User: My starting design is a 65-residue minibinder against the growth inhibitor PemK from an unclassified Desulfovibrio. How does it sit on its target?

Target: MVTFTVGTVVTVPFPFTDQSNAKIRPAIVLSVPGSNDCILCAVTSSSRWGSDSVSIKPENFKDGQLRKQESFALPAKLLTADNKILRRIGKLREEKTKELLAATRSLF

Starting design: HKSAYEQGLEYLEREAKKYGGSKAARRAIRAYIALFKLLFGNKESISERAVRRFLRTFRRNLASQ

This is the structural model for those sequences.
Amino acid sequence: MVTFTVGTVVTVPFPFTDQSNAKIRPAIVLSVPGSNDCILCAVTSSSRWGSDSVSIKPENFKDGQLRKQESFALPAKLLTADNKILRRIGKLREEKTKELLAATRSLF
Amino acid sequence: HKSAYEQGLEYLEREAKKYGGSKAARRAIRAYIALFKLLFGNKESISERAVRRFLRTFRRNLASQ
């Protein structure tokens, strides 16, 4: 059984309700309630989101990687997903995970 | 008197009771409670404004799912 932890990088099919048009999207786990669901932070390769984004680069991974040299976590874009539809890509280093959590907290 | 953190947590727990018949809704609300605790549970203080903004985000995301 694979469990996800905060800072795990995953793929998620999205949108959830249109399977014929769903695309596989990267996201980062922000919380796990100890059962079947996660809160995810969306990730994009686009820099158009400005100051609310958190830069993710290869040196920020403890293991794994994303395809792009730089991607952006978007803490303002949260979604809830069943663990069963997630696939693990890797894990962020602790310092980047803390940075993302701080950015998420600062939105409020 | 209750802190803003305690009031926010109580609100989220009450929301969990409202969705008692929906397994998906209960799981989603539990995930948001876990996030609330992770973001704010070890801070000396959080503002009432921060809690209200979190609750607004929670309600918006729950309604869209």

Model: Every structure and outcome here is a prediction, with no measurement behind it. The binder's second helix lies along the target. Its Arg27 forms salt bridges with target Asp37 and Asp82, its Ala31, Tyr32 and Leu35 meet target Ile39, and its Leu38 rests against target Val6 and Leu101. Binder Leu39 and Phe40 gather around target Phe108, joined by Ala50, Arg53, Phe54 and Thr57 from the third helix. The binder's terminal Gln65 hydrogen-bonds to target Thr80.

User: If F40N were made, would binding suffer?

Model: Yes, predicted binding suffers greatly. Binder Phe40 lies against target Arg105 and Phe108, whereas the Asn40 variant has no reliable placement. A small polar amide probably cannot replace the ring's broad nonpolar surface. The starting design remains the reference, the best so far, on which each round builds.

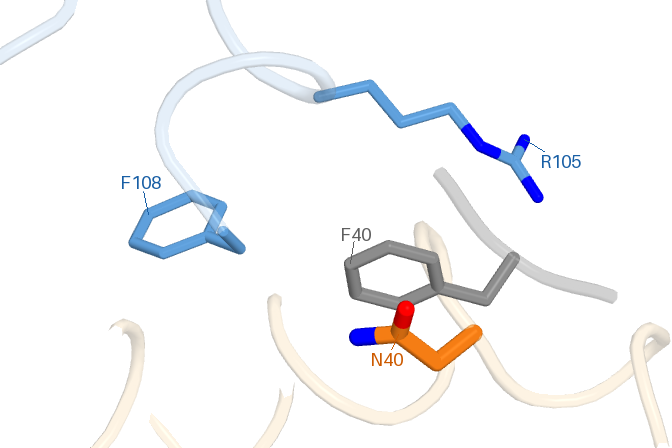
F40N is shown near target Arg105 and Phe108, with the old side chain gray, the new one orange and target residues blue. The close-ups each come from a single predicted structure, whose polar contacts are dashed; a bond that most other predictions lack is treated as absent in the text.

User: How does a variant with L38A, F54Y and Q65N compare with the reference?

Model: It is predicted to bind more weakly and is dropped. With no dependable pose, the fate of the contacts with target Val6, Leu101, Phe108 and Thr80 is unclear. Alanine removes nonpolar bulk, tyrosine adds a hydroxyl and asparagine shortens the reach, and any of these could matter.

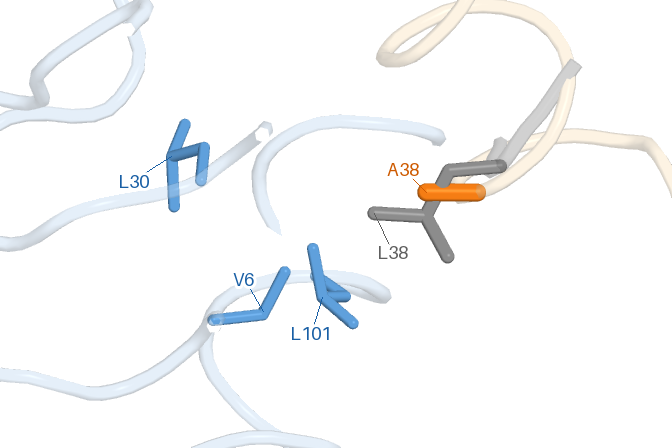
L38A is shown with target Val6, Leu30 and Leu101.

User: Is L38I likely to reinforce the interaction?

Model: No, it is predicted to undermine it, so the reference stands. Binder Ile38 keeps target Leu101 but trades Val6 for Ser31. Branching nearer the backbone may fit this nonpolar patch less well.

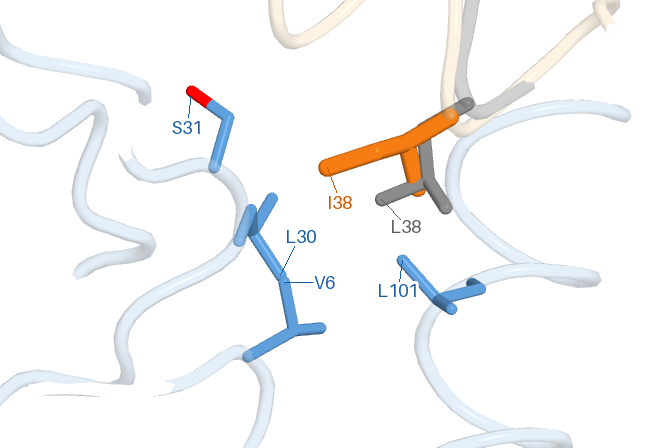
L38I is shown with target Val6, Leu30, Ser31 and Leu101.

User: Would binding suffer with R27A, L38M and R53A?

Model: Yes, computed binding weakens, and none is kept. Binder Ala27 still touches target Asp37 but loses the salt bridges, Met38 holds target Leu101 without Val6, and Ala53 stays against target Phe108. The cost cannot be assigned to one replacement.

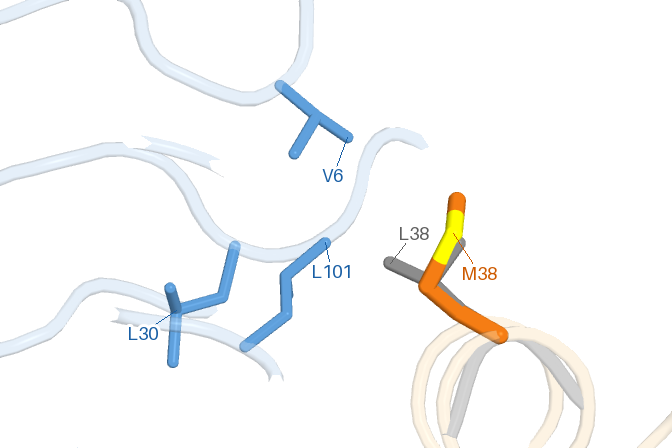
L38M appears beside target Val6, Leu30 and Leu101.

User: Describe how the variant with A28H, A50L and R53I binds.

Model: It is expected to bind far more weakly than the reference, which stays. Binder Ala28 originally grazes target Asp37 and Thr80, while Ala50 and Arg53 adjoin target Phe108. The variant cannot be placed with confidence, so crowding around that ring is only a guess.

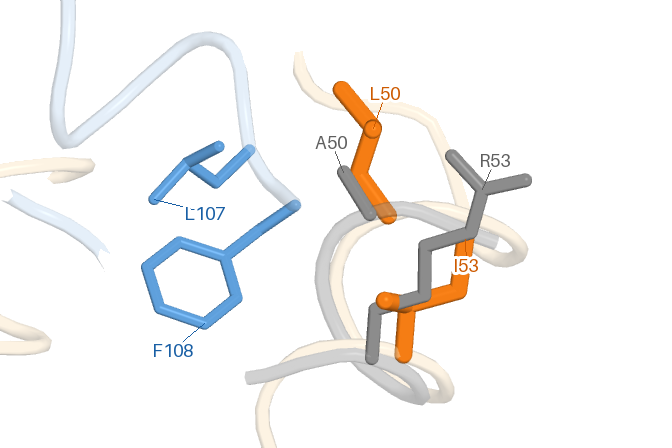
R53I and A50L appear with target Leu107 and Phe108.

User: Are R30E, A34S and L38I likely to reinforce the interaction?

Model: Yes, the prediction is stronger binding, and this becomes the reference. On the binder's second helix, position 30 still skims target Pro33 and position 34 still rests on it. Ile38 again meets target Ser31 and Leu101, and binder Leu35 gains target Leu30. Since L38I alone does worse, the benefit presumably depends on one or both of its companions.

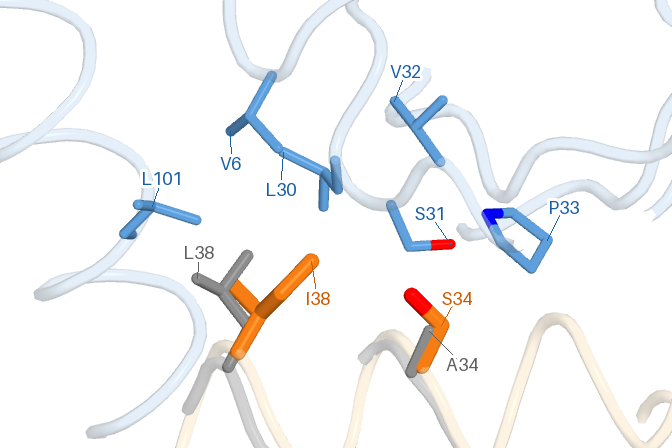
L38I and A34S are shown with target Val6, Ser31, Pro33 and Leu101.

User: If A28F were made, would binding suffer?

Model: No, predicted binding holds about steady, and the replacement is not adopted. Binder Ala28 only brushes target Asp37, while Phe28 reaches target Thr80. Binder Ser34 gains a hydrogen bond to the backbone of target Val32, but Leu35 loses target Ser31, so the changes may offset each other.

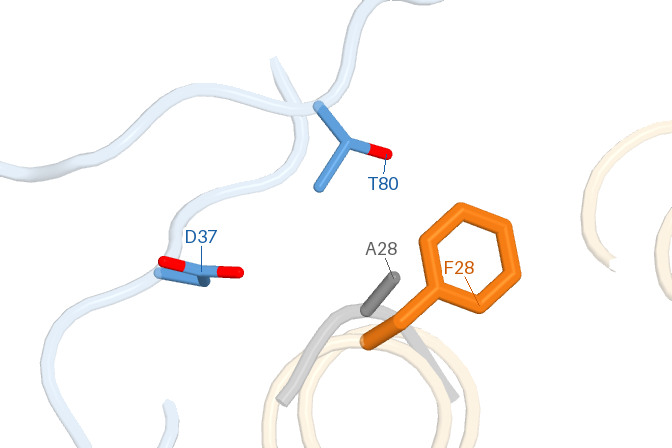
A28F is shown near target Asp37 and Thr80.

User: How does the Y32S variant bind compared with the reference?

Model: Far more weakly, by prediction, so it is discarded. Binder Tyr32 leans on target Ile39 from the second helix, and with serine no convincing pose emerges. Removing the ring probably leaves that nonpolar part of the target's strand uncovered.

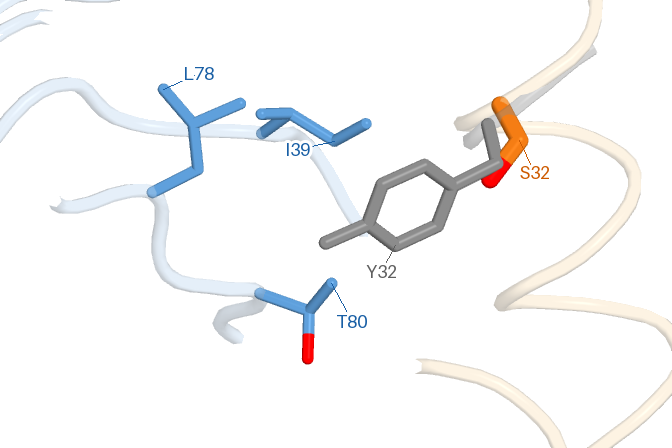
Y32S is shown with target Ile39, Leu78 and Thr80.

User: Is Y32W likely to reinforce the interaction?

Model: Yes, modelled binding improves, and Trp32 joins the reference. It keeps target Ile39, adds Leu78 and hydrogen-bonds to Thr80. The larger ring with its NH donor seems to suit a nonpolar patch with a polar edge. Binder Ala31 also gains target Cys38, and Ser34 bonds to the backbone of target Val32.

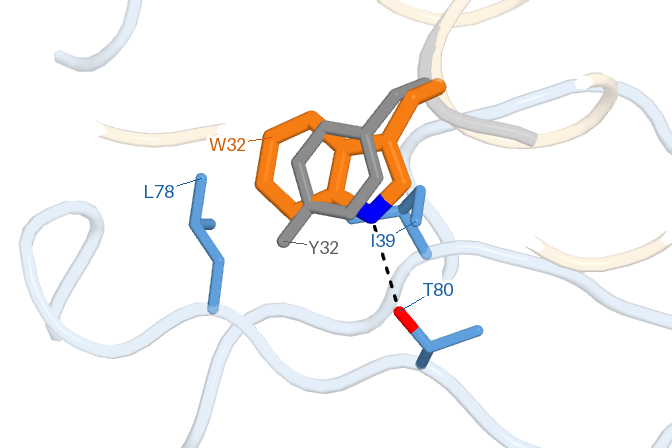
Y32W is shown with target Ile39, Leu78 and Thr80.

User: Would A28R, K43L and N61S make binding suffer?

Model: No, it is expected to stay about level, and the reference is unchanged. Binder Arg28 reaches target Thr80. In the binder's loop, Leu43 keeps contact with target Arg105 while removing lysine's like charge. Position 61 shifts its faint contact from target Leu78 to Thr80. The contacts do not explain why no gain follows.

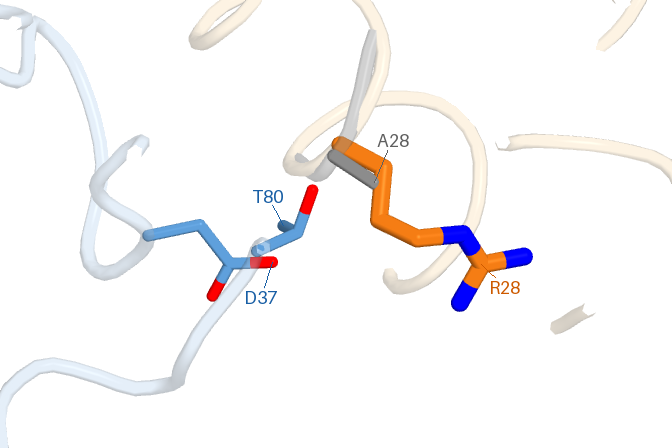
A28R appears beside target Asp37 and Thr80.

User: Describe how the variant with R27N, A28R and K43L binds.

Model: It is predicted to bind more tightly, and all three are carried forward. Binder Arg27, by now lying against target Asn36 and Asp37 without its salt bridges, gives way to an asparagine that keeps Asp37 and hydrogen-bonds to target Ser35. Arg28 and Leu43 behave as in the previous round. Binder Gln65 gains target Leu79 and a bond to the backbone of Thr80. The comparison points toward Asn27, but N61S is also absent, so its effect is not isolated.

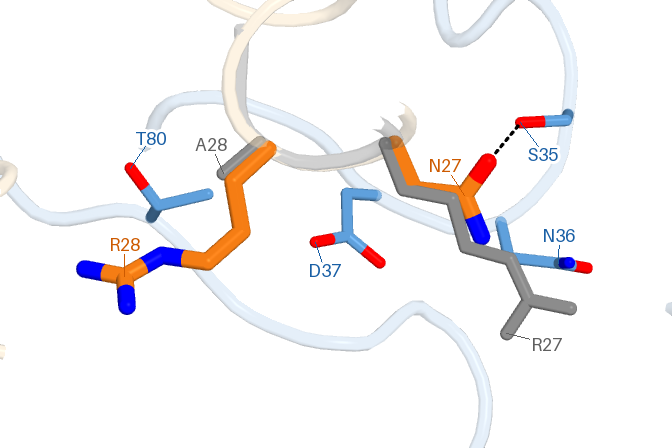
R27N and A28R appear with target Ser35, Asn36, Asp37 and Thr80.

User: Are R28K, L39I and T57A likely to reinforce the interaction?

Model: No, they are predicted to undermine it severely and are dropped. Binder Lys28 keeps target Thr80, but Ile39 loses target Thr104 and a backbone hydrogen bond with Arg105, and Ala57 scarcely reaches target Phe108. Binder Gln65 also lets go of target Leu79 and Thr80. Both ends of the interface appear to loosen, with no single cause established.

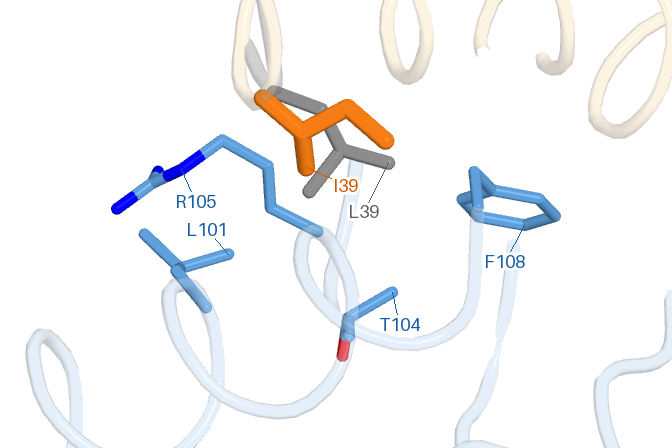
L39I is shown with target Leu101, Thr104, Arg105 and Phe108.

User: If A24I were made, would binding suffer?

Model: No, computed binding is about the same, and the reference keeps alanine. Binder Ala24, on the second helix, just grazes target Asp37, and Ile24 makes no lasting contact. The extra bulk probably lies outside the interface.

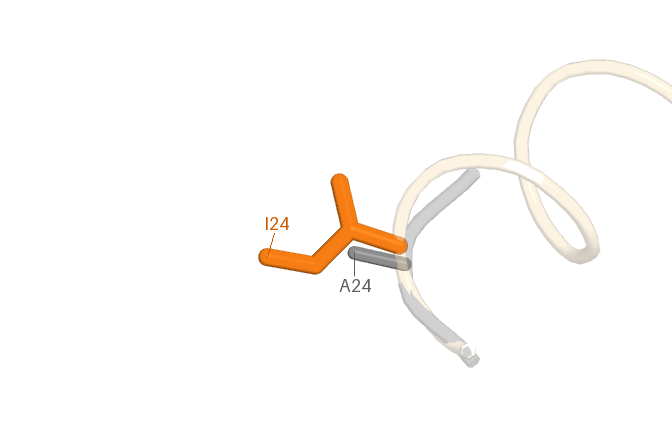
A24I is shown with no target residue near enough to draw.

User: How does a variant with L39K, N61G and Q65N compare?

Model: Its predicted binding is far weaker, so the reference stands. Binder Leu39 normally nestles among target Thr104, Arg105 and Phe108, Asn61 skims target Leu78 and Leu79, and Gln65 holds target Leu79 and Thr80. The variant has no trustworthy pose. Lysine may bring an unwelcome charge beside Arg105, though glycine could also loosen the third helix and Asn65 could fall short.

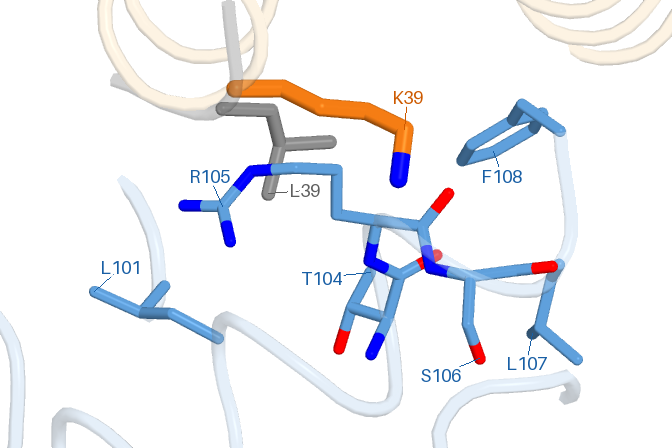
L39K is overlaid on the earlier design's pose, near target Leu101, Thr104, Arg105 and Phe108.

User: Is R53I alone likely to reinforce the interaction?

Model: No, it is expected to weaken it, and Arg53 stays. Both side chains touch target Phe108, and the variant even adds a backbone hydrogen bond between binder Asn27 and target Ser35, plus contact between binder Leu35 and target Ser31. The contacts do not account for the decline.

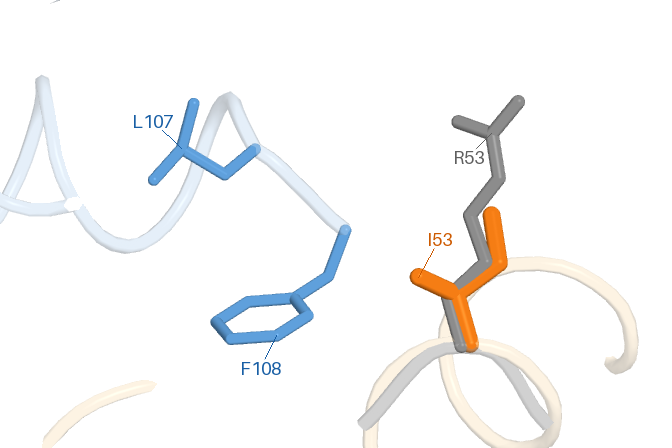
R53I is shown beside target Leu107 and Phe108.

User: Would binding suffer with L35F, A50V and F54R?

Model: Yes, predicted binding suffers greatly, and none is kept. Binder Leu35 fits against target Leu30 and Ile39, while Ala50 and Phe54 flank target Phe108. The variant finds no reliable placement. Added bulk at 35 or 50, or a charge replacing the ring at 54, could each disrupt these nonpolar contacts.

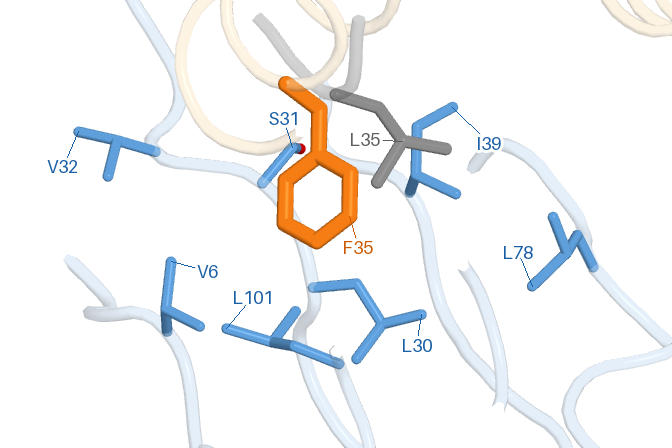
L35F is overlaid on the earlier design's pose, near target Leu30, Ser31, Ile39 and Leu78.

User: Which design comes out best overall?

Model: The one carrying R27N, A28R, R30E, Y32W, A34S, L38I and K43L. It is predicted to bind far better than the start, with a confidently modelled interface.

Final design: HKSAYEQGLEYLEREAKKYGGSKAARNRIEAWISLFKILFGNLESISERAVRRFLRTFRRNLASQ

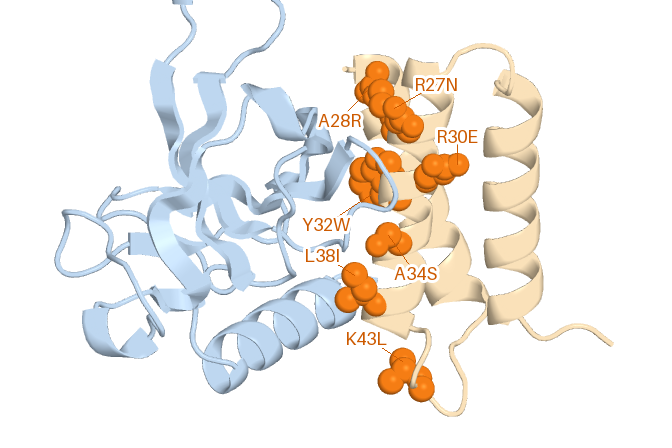
The whole final complex shows the target in pale blue and the binder in pale orange, with side chains that differ from the start as orange spheres.

User: What does this target want from a binder?

Model: The predictions favor nonpolar cover over two patches. Around target Leu30, Ile39 and Leu78, they favor a large aromatic at binder position 32, with tryptophan the best tried, alongside Leu35. Around target Arg105 and Phe108, they favor keeping binder Phe40 and Arg53. Leu39, Ala50, Phe54 and Thr57 also line that patch, though they, like Leu35, are only varied in combinations.

At the edges, the favored design has polar binder residues making hydrogen bonds: Asn27 to target Ser35, Ser34 to target Val32 and Gln65 to target Thr80. It also places an uncharged Leu43 beside target Arg105. Binder positions 24 and 28 appear to tolerate larger side chains.

The predictions argue against small polar residues at 32 or 40, isoleucine at 53, and Ile38 without its accompanying replacements. Less certainly, they also disfavor positive charge at 39 or 54 and extra bulk at 35 or 50.